# Reading the interface of a minibinder against a Helicobacter glycosyltransferase

A tryptophan ended the target chain, its large aromatic side chain lying on a loop at one edge of the binding site. The target was a family 2 glycosyltransferase from Helicobacter, possibly a single domain of it, and the binder was a 66-residue miniprotein. Structures and binding effects alike were predicted, by scoring computer-built interfaces, rather than measured.

Target sequence: MKNATFVDSNIANNRVGIIIPIYNAEKYLEKCLDSVVNQTHTNLEILLIDDGSTDNSCQIAKEYAANDERITLILKDNAGQSSARNIGIDYFNQEYQFIPTNKEIEKLHLFKIKNLNNTKILTTKKLLAIPKIDYLIFLDSDDSWDLDCLKKCVTAMNNKNIDIVW

Starting binder: MEKRLSELSEEEFEEFMEEFRKRYEELGENEPVAFEVGGLGVIIIKSSSLEDEEKAIRKLYERAKR

The predicted pose of the binder on its target:
């Protein structure tokens, strides 16, 4: 019998950080984001990283961020999926210093990152503080998850059902 | 006893990456692989881009060693 009592006795309190790189994904992005915001595991920190899209992707991402406080949107110049993932990793690892601008774009508060040119952060939160996450996962913007996907993953990790080889 | 990725030497990390590649190829679509880096659980669900997953793991390893 598996037991989820090792770190936190209430799995709902485990926070999952999700990094979603976005580039010219207007045909797929709504399905992708719907699958994330409707997850049965609701304790999420969702980080969308628009990698310089030239289609409707950025507008779609802004609409989702404006309607879900768990979503933070980062806009950057195009530099590829690995570059976007790296920004997300550094975000959750507390590597950045945020600079409030006191400006809004489409009801989202705008922040900049010190020493990171042409990068903007949009969030419904007036004060940007990055919560500590327990799990990190990536999702490509052309993929989507079953609604119980994260609940199964978090449960398996708390029960040690997914082997960490080393 | 298992080591965290942050505790691996560079040689040990390359051995871990070889083992990860083998297990990744054995997984079906939507099957997760999980490991721990510096006290953070990391979940990777199989996708079509093994190269991108390897780059992300290397970045996490480099950050955890700091």
């Amino acid at each position: 019998m598996k037991n989820a009592t090792f770190v936190d006795s209430n799995i709902a309190n485990n926070r999952v950080g999700i990094i979603i790189p976005i580039y010219n994904a207007e045909k797929y992005l709504e399905k992708c984001l719907d699958s994330v915001v409707n997850q049965t595991h609701t304790n999420l920190e969702i980080l969308l990283i628009d990698d310089g899209s030239t289609d409707n992707s950025c507008q779609i991402a802004k609409e989702y961020a404006a309607n879900d406080e768990r979503i933070t949107l980062i806009l950057k110049d195009n530099a590829g999926q690995s570059s976007a993932r790296n920004i997300g990793i550094d975000y959750f690892n507390q590597e950045y210093q945020f600079i409030p601008t006191n400006k809004e774009i489409e009801k989202l508060h705008l922040f900049k990152i010190k020493n990171l040119n042409n990068t903007k952060i949009l969030t419904t939160k007036k004060l940007l503080a990055i919560p500590k996450i327990d799990y990190l996962i990536f999702l490509d913007s052309d993929d989507s998850w079953d609604l119980d996907c994260l609940k199964k993953c978090v449960t398996a990790m708390n029960n040690k059902n997914i082997d960490i080889v080393w | 006893m298992e080591k965290r990725l942050s505790e691996l030497s560079e040689e040990e990390f390359e051995e871990f990456m070889e083992e990860f590649r083998k297990r990744y190829e054995e997984l079906g679509e939507n099957e997760p692989v999980a490991f721990e880096v510096g006290g953070l659980g990391v979940i990777i669900i199989k996708s079509s881009s093994l190269e991108d997953e390897e780059k992300a793991i290397r970045k996490l390893y480099e950050r955890a060693k700091r």

That tryptophan, Trp166, met the binder's N-terminus and first helix. The binder's second strand paired with the target strand that began at Tyr135, while its first strand and the preceding loop lay against target Cys153, Met157, Ile162 and Ile164. The binder's second helix followed a target helix bearing Arg85, Ile89 and Asp90. Each variant was made from the running best, initially the starting binder, and compared with it.

## 1. E2D and I43E

Together, E2D and I43E were predicted to impair binding severely. Binder Glu2 had rested against target Val165. Binder Ile43, on the second strand, had nestled among target Tyr135, Ile137, Cys153 and Met157 and hydrogen-bonded through its backbone to Leu136. The variant could not be placed reliably on the target. A carboxylate in that hydrophobic pocket was the likelier cause, although neither substitution was tested alone.

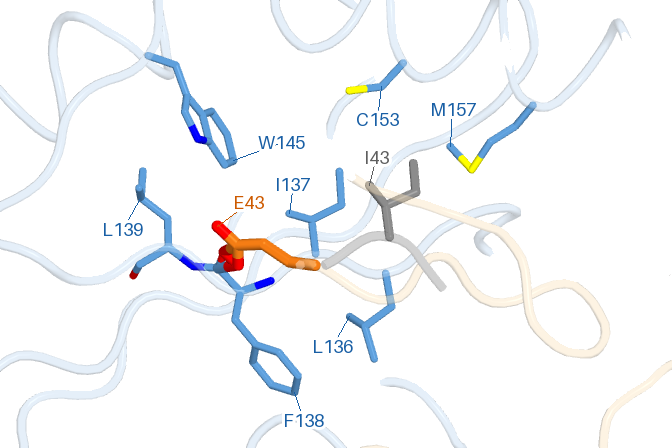
I43E near target Leu136, Ile137, Cys153 and Met157, with the old side chain in gray, the new one in orange and target residues in blue. Dashes in these pictures mark polar contacts in a single prediction; the discussion ignores those that don't recur across predictions.

## 2. V42D

With V42D, the modelled interaction got much weaker. Binder Val42, also on the second strand, had only grazed target Leu136, yet replacing it left no trustworthy bound arrangement. Aspartate is charged and forms strands poorly, so it may have disturbed the binder's fold or its pairing with the target.

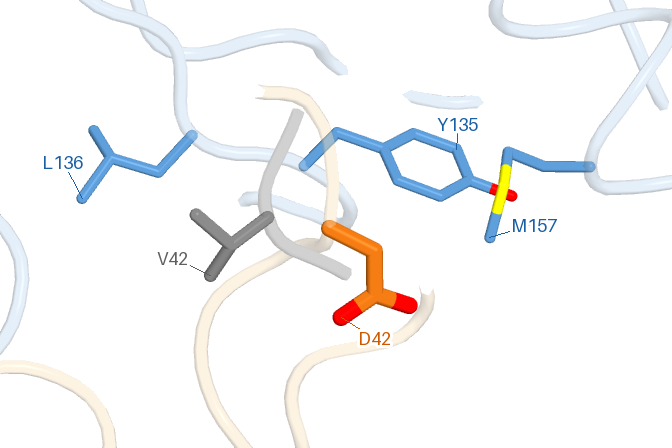
V42D beside target Tyr135, Leu136 and Met157.

## 3. L40I

L40I was predicted to strengthen binding greatly, and it became the running best. On the second strand, binder Leu40 had touched target Ile133, Asp134, Tyr135 and Leu136. Isoleucine kept only Ile133 and Tyr135, and a backbone hydrogen bond between binder Lys3 and target Trp166 disappeared. These losses did not explain the gain; perhaps leucine had simply fitted the local geometry less comfortably.

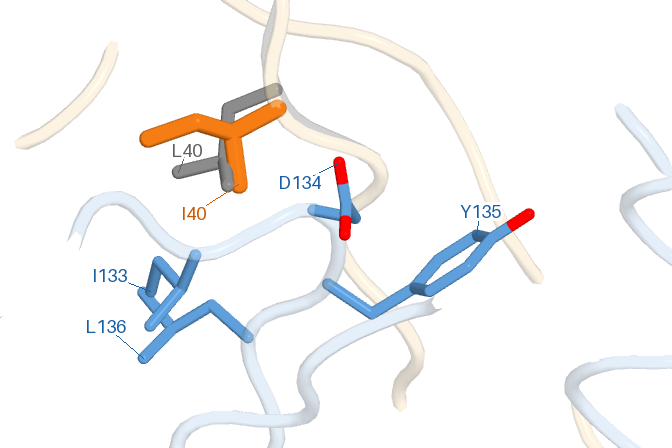
L40I with target Ile133, Asp134, Tyr135 and Leu136.

## 4. I40W

I40W left predicted binding about the same. The binder's new indole kept target Ile133, gave up Tyr135 and reached Phe92, Asn93 and Leu136. There seemed to be room for a large hydrophobic side chain, but exchanging one surface for another brought no net benefit. Ile40 stayed.

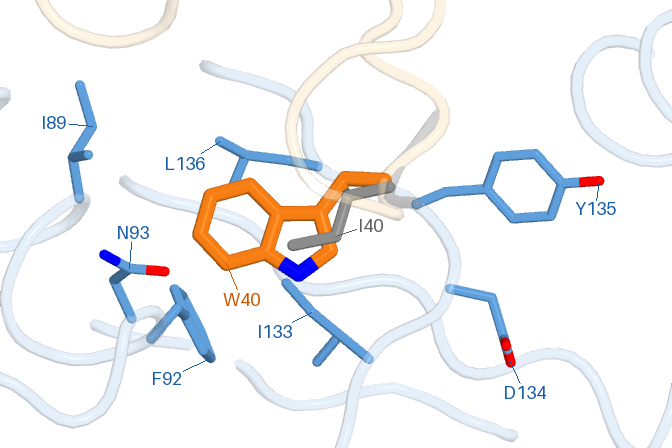
I40W among target Phe92, Asn93, Ile133, Tyr135 and Leu136.

## 5. R63K

The R63K variant underperformed in silico. Binder Arg63, on the second helix, had formed a salt bridge with target Asp90. Lysine bridged to both Asp90 and Glu95, while binder Arg66 lost its own bridge to Glu95. One amine shared between the acids may have been a poor replacement for a dedicated arginine at each.

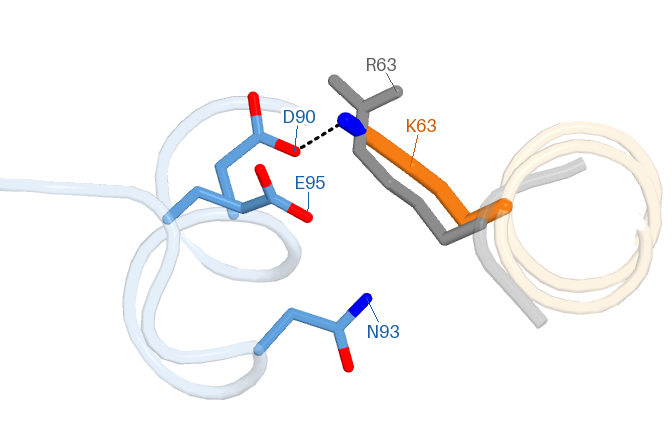
R63K near target Asp90, Asn93 and Glu95.

## 6. A34S

A34S made no appreciable difference by the score. Binder Ala34, on the first strand, had touched target Met157 and shared a backbone hydrogen bond with Asp163. Serine preserved both and added hydrogen bonds to Asp163 and the Ile164 backbone. Elsewhere, binder Glu2, Lys3 and Phe20 gained contacts with the target's tail. Polar groups must shed water to pair, which may have offset these additions, and alanine was retained.

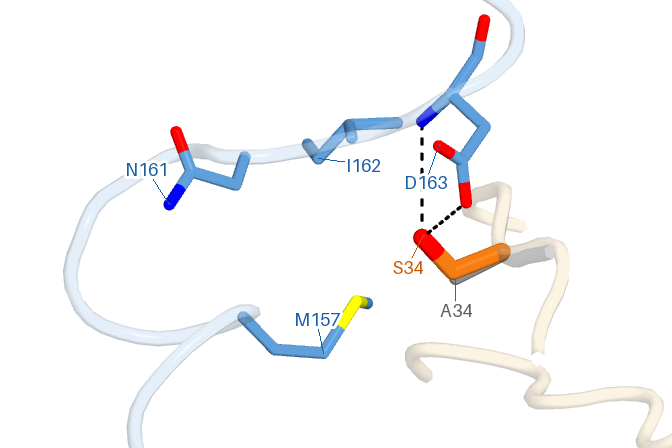
A34S beside target Met157, Ile162 and Asp163.

## 7. A34V

A34V was predicted to weaken binding. The binder's valine still touched target Met157, but the backbone hydrogen bond to Asp163 was gone. Since alanine and serine both allowed that bond, the bulkier, branched side chain probably held the chains apart.

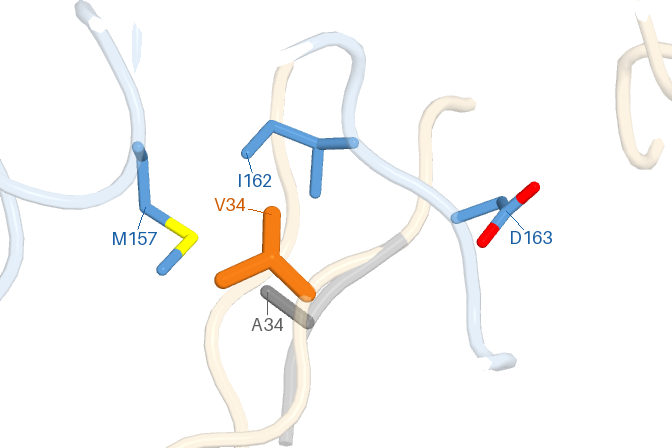
A34V with target Met157, Ile162 and Asp163.

## 8. L60I

L60I proved markedly inferior by the score. Leucine and isoleucine at this position on the binder's second helix both contacted target Ile89, but binder Asp52 lost its hydrogen bond to target Ser82. The different shape may have shifted the helix, though the contacts alone hardly accounted for so large an effect.

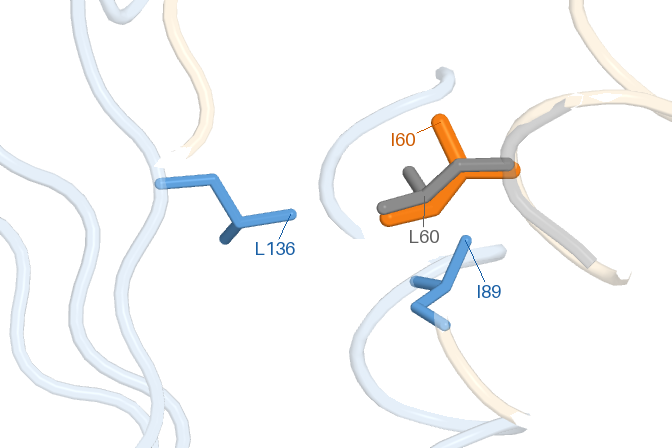
L60I near target Ile89 and Leu136.

## 9. S47D and K59R

Combining S47D with K59R made the modelled interaction far weaker. Binder Ser47, in a loop, had skimmed target Asp140 and Asp143, so aspartate brought like charges together. Binder Arg59 preserved lysine's contacts with target Asn86 and Ile89 and its salt bridge to Asp90. Binder Leu60 gained target Leu136, while binder Ser48 lost a hydrogen bond to target Gln81. Repulsion was a plausible cause, but the two substitutions were not separated.

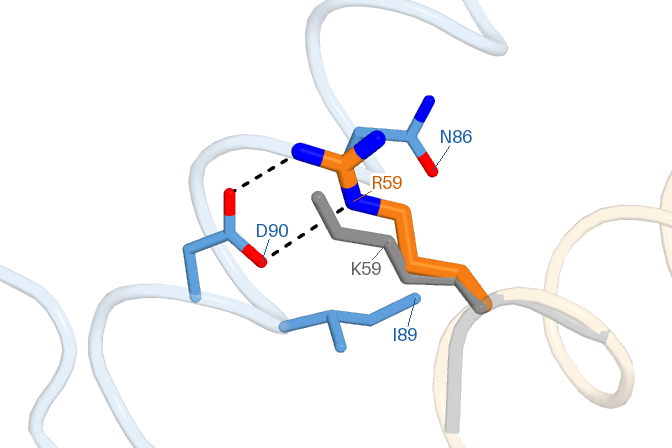
K59R alongside target Asn86, Ile89 and Asp90.

## 10. K55L

Predicted binding was essentially unchanged by K55L. Both lysine and leucine, on the binder's second helix, only brushed target Ser82. The position appeared peripheral, offering little for a hydrophobic group to bury, and lysine remained.

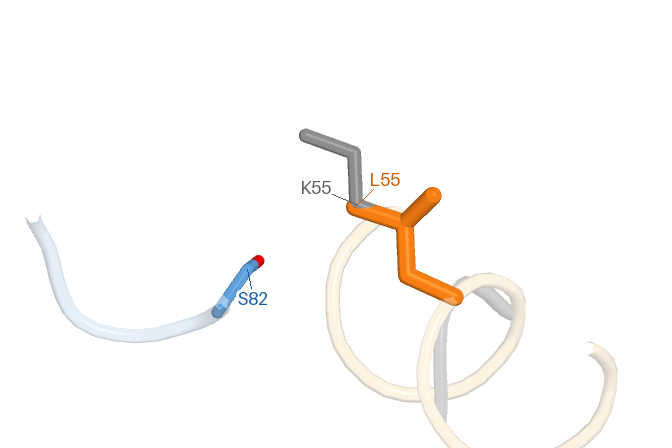
K55L next to target Ser82.

## 11. G41A

G41A was predicted to impair binding sharply. Binder Gly41 had tied the second strand to target Asp134 and Leu136 through backbone hydrogen bonds. Alanine kept them and added a contact with Tyr135. No lost contact explained the result, but even a methyl group could have crowded this close pairing or strained a backbone conformation suited to glycine.

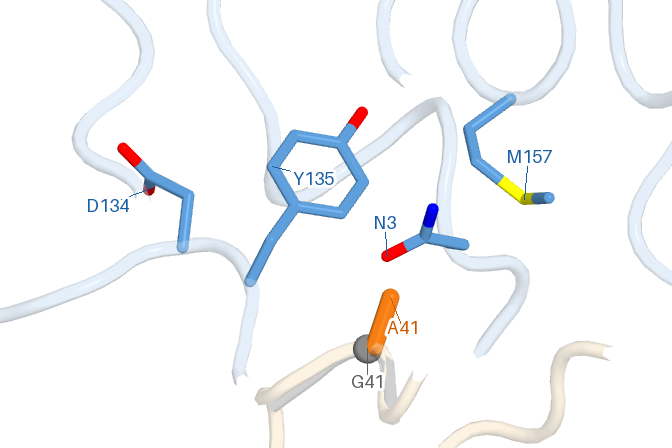
G41A near target Asp134, Tyr135 and Met157.

## 12. L60M

The L60M variant underperformed by a wide margin in silico. Binder Met60 met target Ile89 just as leucine had, so the contacts offered no explanation. Methionine suits helices well, so helix propensity could not account for both this result and L60I. Leucine's particular shape seemed to matter, perhaps within the binder's own core too.

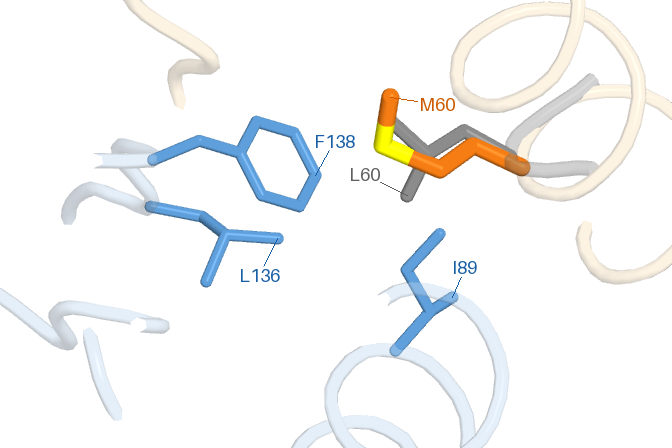
L60M with target Ile89, Leu136 and Phe138.

## 13. R66L

After R66L, the modelled interaction was much weaker. The binder's last residue, Arg66, had formed a salt bridge with target Glu95, whereas leucine found no lasting partner. Losing the charge probably loosened this end of the interface, consistent with R63K, in which the same bridge had disappeared.

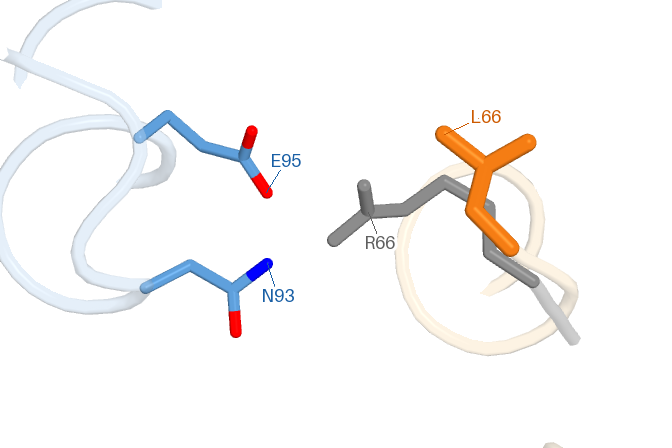
R66L near target Asn93 and Glu95.

## 14. E19A

E19A performed about as well as the running best in silico and was not adopted. Binder Glu19, on the first helix, had made only glancing contact with target Val165 and Trp166, and alanine still grazed Val165. The glutamate apparently contributed little.

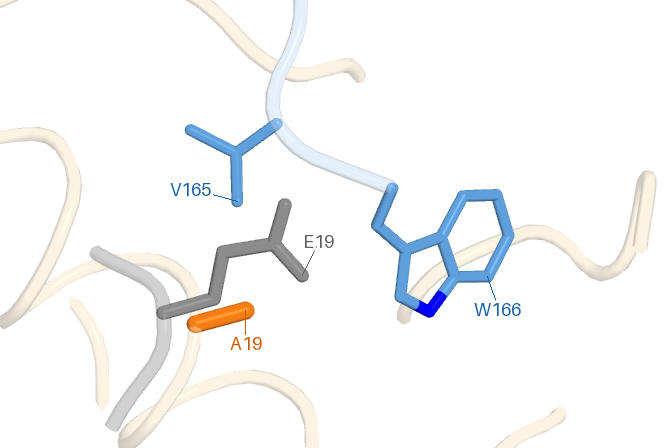
E19A beside target Val165 and Trp166.

## 15. E53K

E53K was predicted to weaken binding drastically. Binder Glu53, on the second helix, had formed a salt bridge with target Arg85; lysine made no stable contact. Binder Asp52 took over the bridge but lost its hydrogen bonds to target Ser82 and Arg85, and binder Ser48 let go of target Gln81. Farther away, binder Val33 gained target Asp163. Reversing the charge next to an arginine seemed to have unsettled the local polar network.

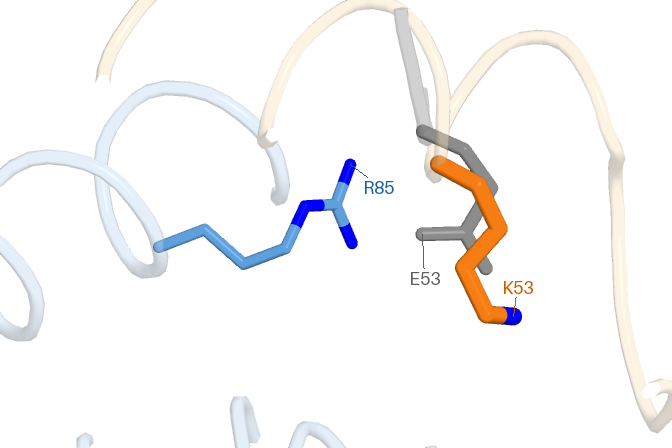
E53K near target Arg85.

## 16. E12D and L60F

The pair E12D and L60F was far inferior by the score. Binder Glu12, on the first helix, had lacked a consistent target partner, while binder Leu60 had leaned on target Ile89. No dependable complex emerged for the variant. Given the other results at position 60, the phenyl ring was the stronger suspect, though E12D could not be cleared.

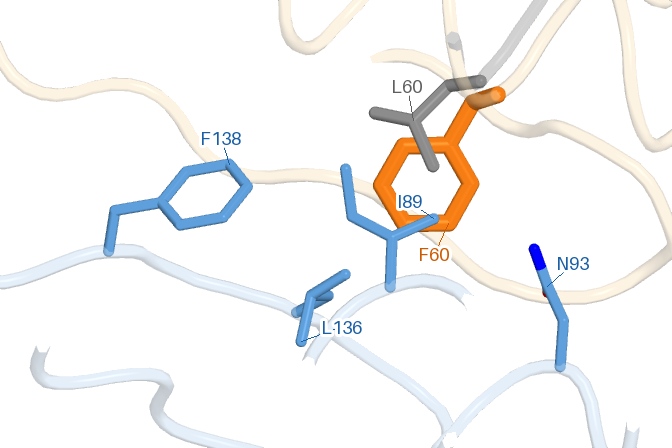
L60F among target Ile89, Asn93, Leu136 and Phe138.

## 17. P32F

P32F was predicted to improve binding and became the running best, joining L40I. Binder Pro32, in the loop before the first strand, had touched target Cys153 and Ile162. Phenylalanine kept both and extended to Ala156 and Met157. Covering more of this nonpolar helix face probably outweighed the loss of the hydrogen bond between binder Ser48 and target Gln81.

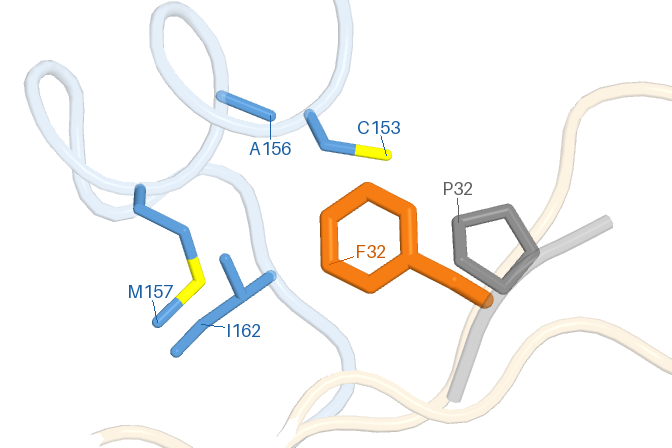
P32F with target Cys153, Ala156, Met157 and Ile162.

## 18. A34G and K59Y

With A34G and K59Y, the modelled interaction got stronger, and both were carried forward. Binder Gly34 exchanged alanine's contact with target Met157 for light touches on Met157, Ile162, Asp163 and Ile164. Binder Tyr59 lay against target Asn86, Ile89 and Asp90, replacing lysine's salt bridge to Asp90 with a hydrogen bond. Binder Ile45 gained target Trp145, and binder Phe32 lost target Ile162. Glycine may have eased a tight spot, and tyrosine may have covered the helix better, but neither could be credited alone.

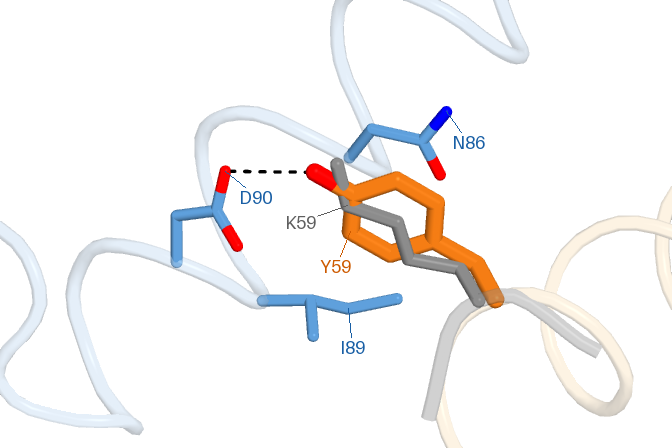
K59Y alongside target Asn86, Ile89 and Asp90.

## 19. F16A and R63P

F16A with R63P underperformed heavily in silico. Binder Phe16, on the first helix, had contacted target Ile164; alanine instead touched Trp166, as did binder Leu5. Binder Pro63 lost arginine's bridge to target Asp90, and binder Arg66 and Ile45 parted from target Glu95 and Trp145, respectively. Proline may have distorted the second helix, and removing the aromatic ring may have loosened the first, but their shares were unresolved.

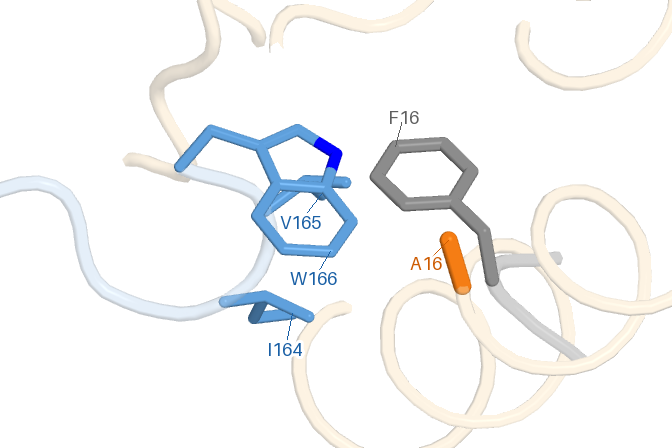
F16A near target Ile164, Val165 and Trp166.

## The resulting design

The best design overall was variant 18, which carried P32F, A34G, L40I and K59Y. It was far superior to the starting binder by the score, and its interface was modelled with confidence.

Final binder: MEKRLSELSEEEFEEFMEEFRKRYEELGENEFVGFEVGGIGVIIIKSSSLEDEEKAIRYLYERAKR

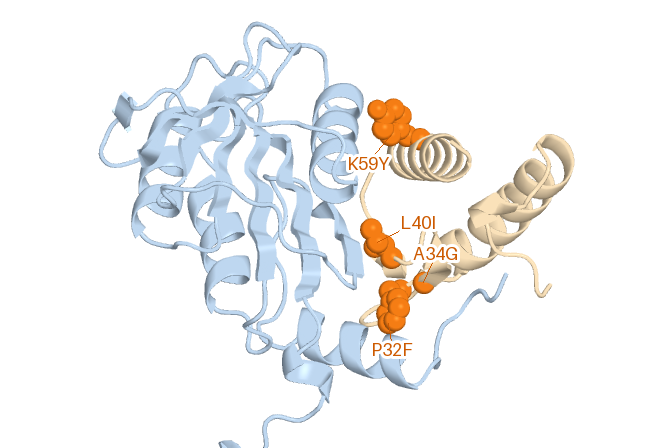
The whole final complex, with the target in pale blue, the binder in pale orange and the side chains that differ from the start as orange spheres.

## What the predictions favored

At the center, the predictions favored a closely paired, uncharged binder strand. Gly41 bonded to the backbone of target Asp134 and Leu136, Val42 sat beside it, and Ile43 filled the pocket of target Tyr135, Ile137, Cys153 and Met157. Isoleucine or tryptophan suited binder position 40, near target Ile133.

Beside that strand, they favored phenylalanine at binder position 32, over target Cys153, Ala156 and Met157, and a small residue at 34. Binder Phe16 and Phe20 covered target Ile164 in the final model, while positions 19 and 55 appeared tolerant.

Along the target's Arg85 helix, they favored complementary charges: binder Glu53 for target Arg85, Arg63 for Asp90 and Arg66 for Glu95. Target Ile89 was best served by leucine at binder position 60, with tyrosine at 59 supported only in combination with Gly34.

The changes to avoid in the binder were a side chain at 41, an acid at 42, valine at 34, a positive charge at 53, and replacement of Leu60, Arg63 or Arg66. Acids at 43 and 47 and proline at 63 also looked unfavorable, although each was seen only alongside another substitution.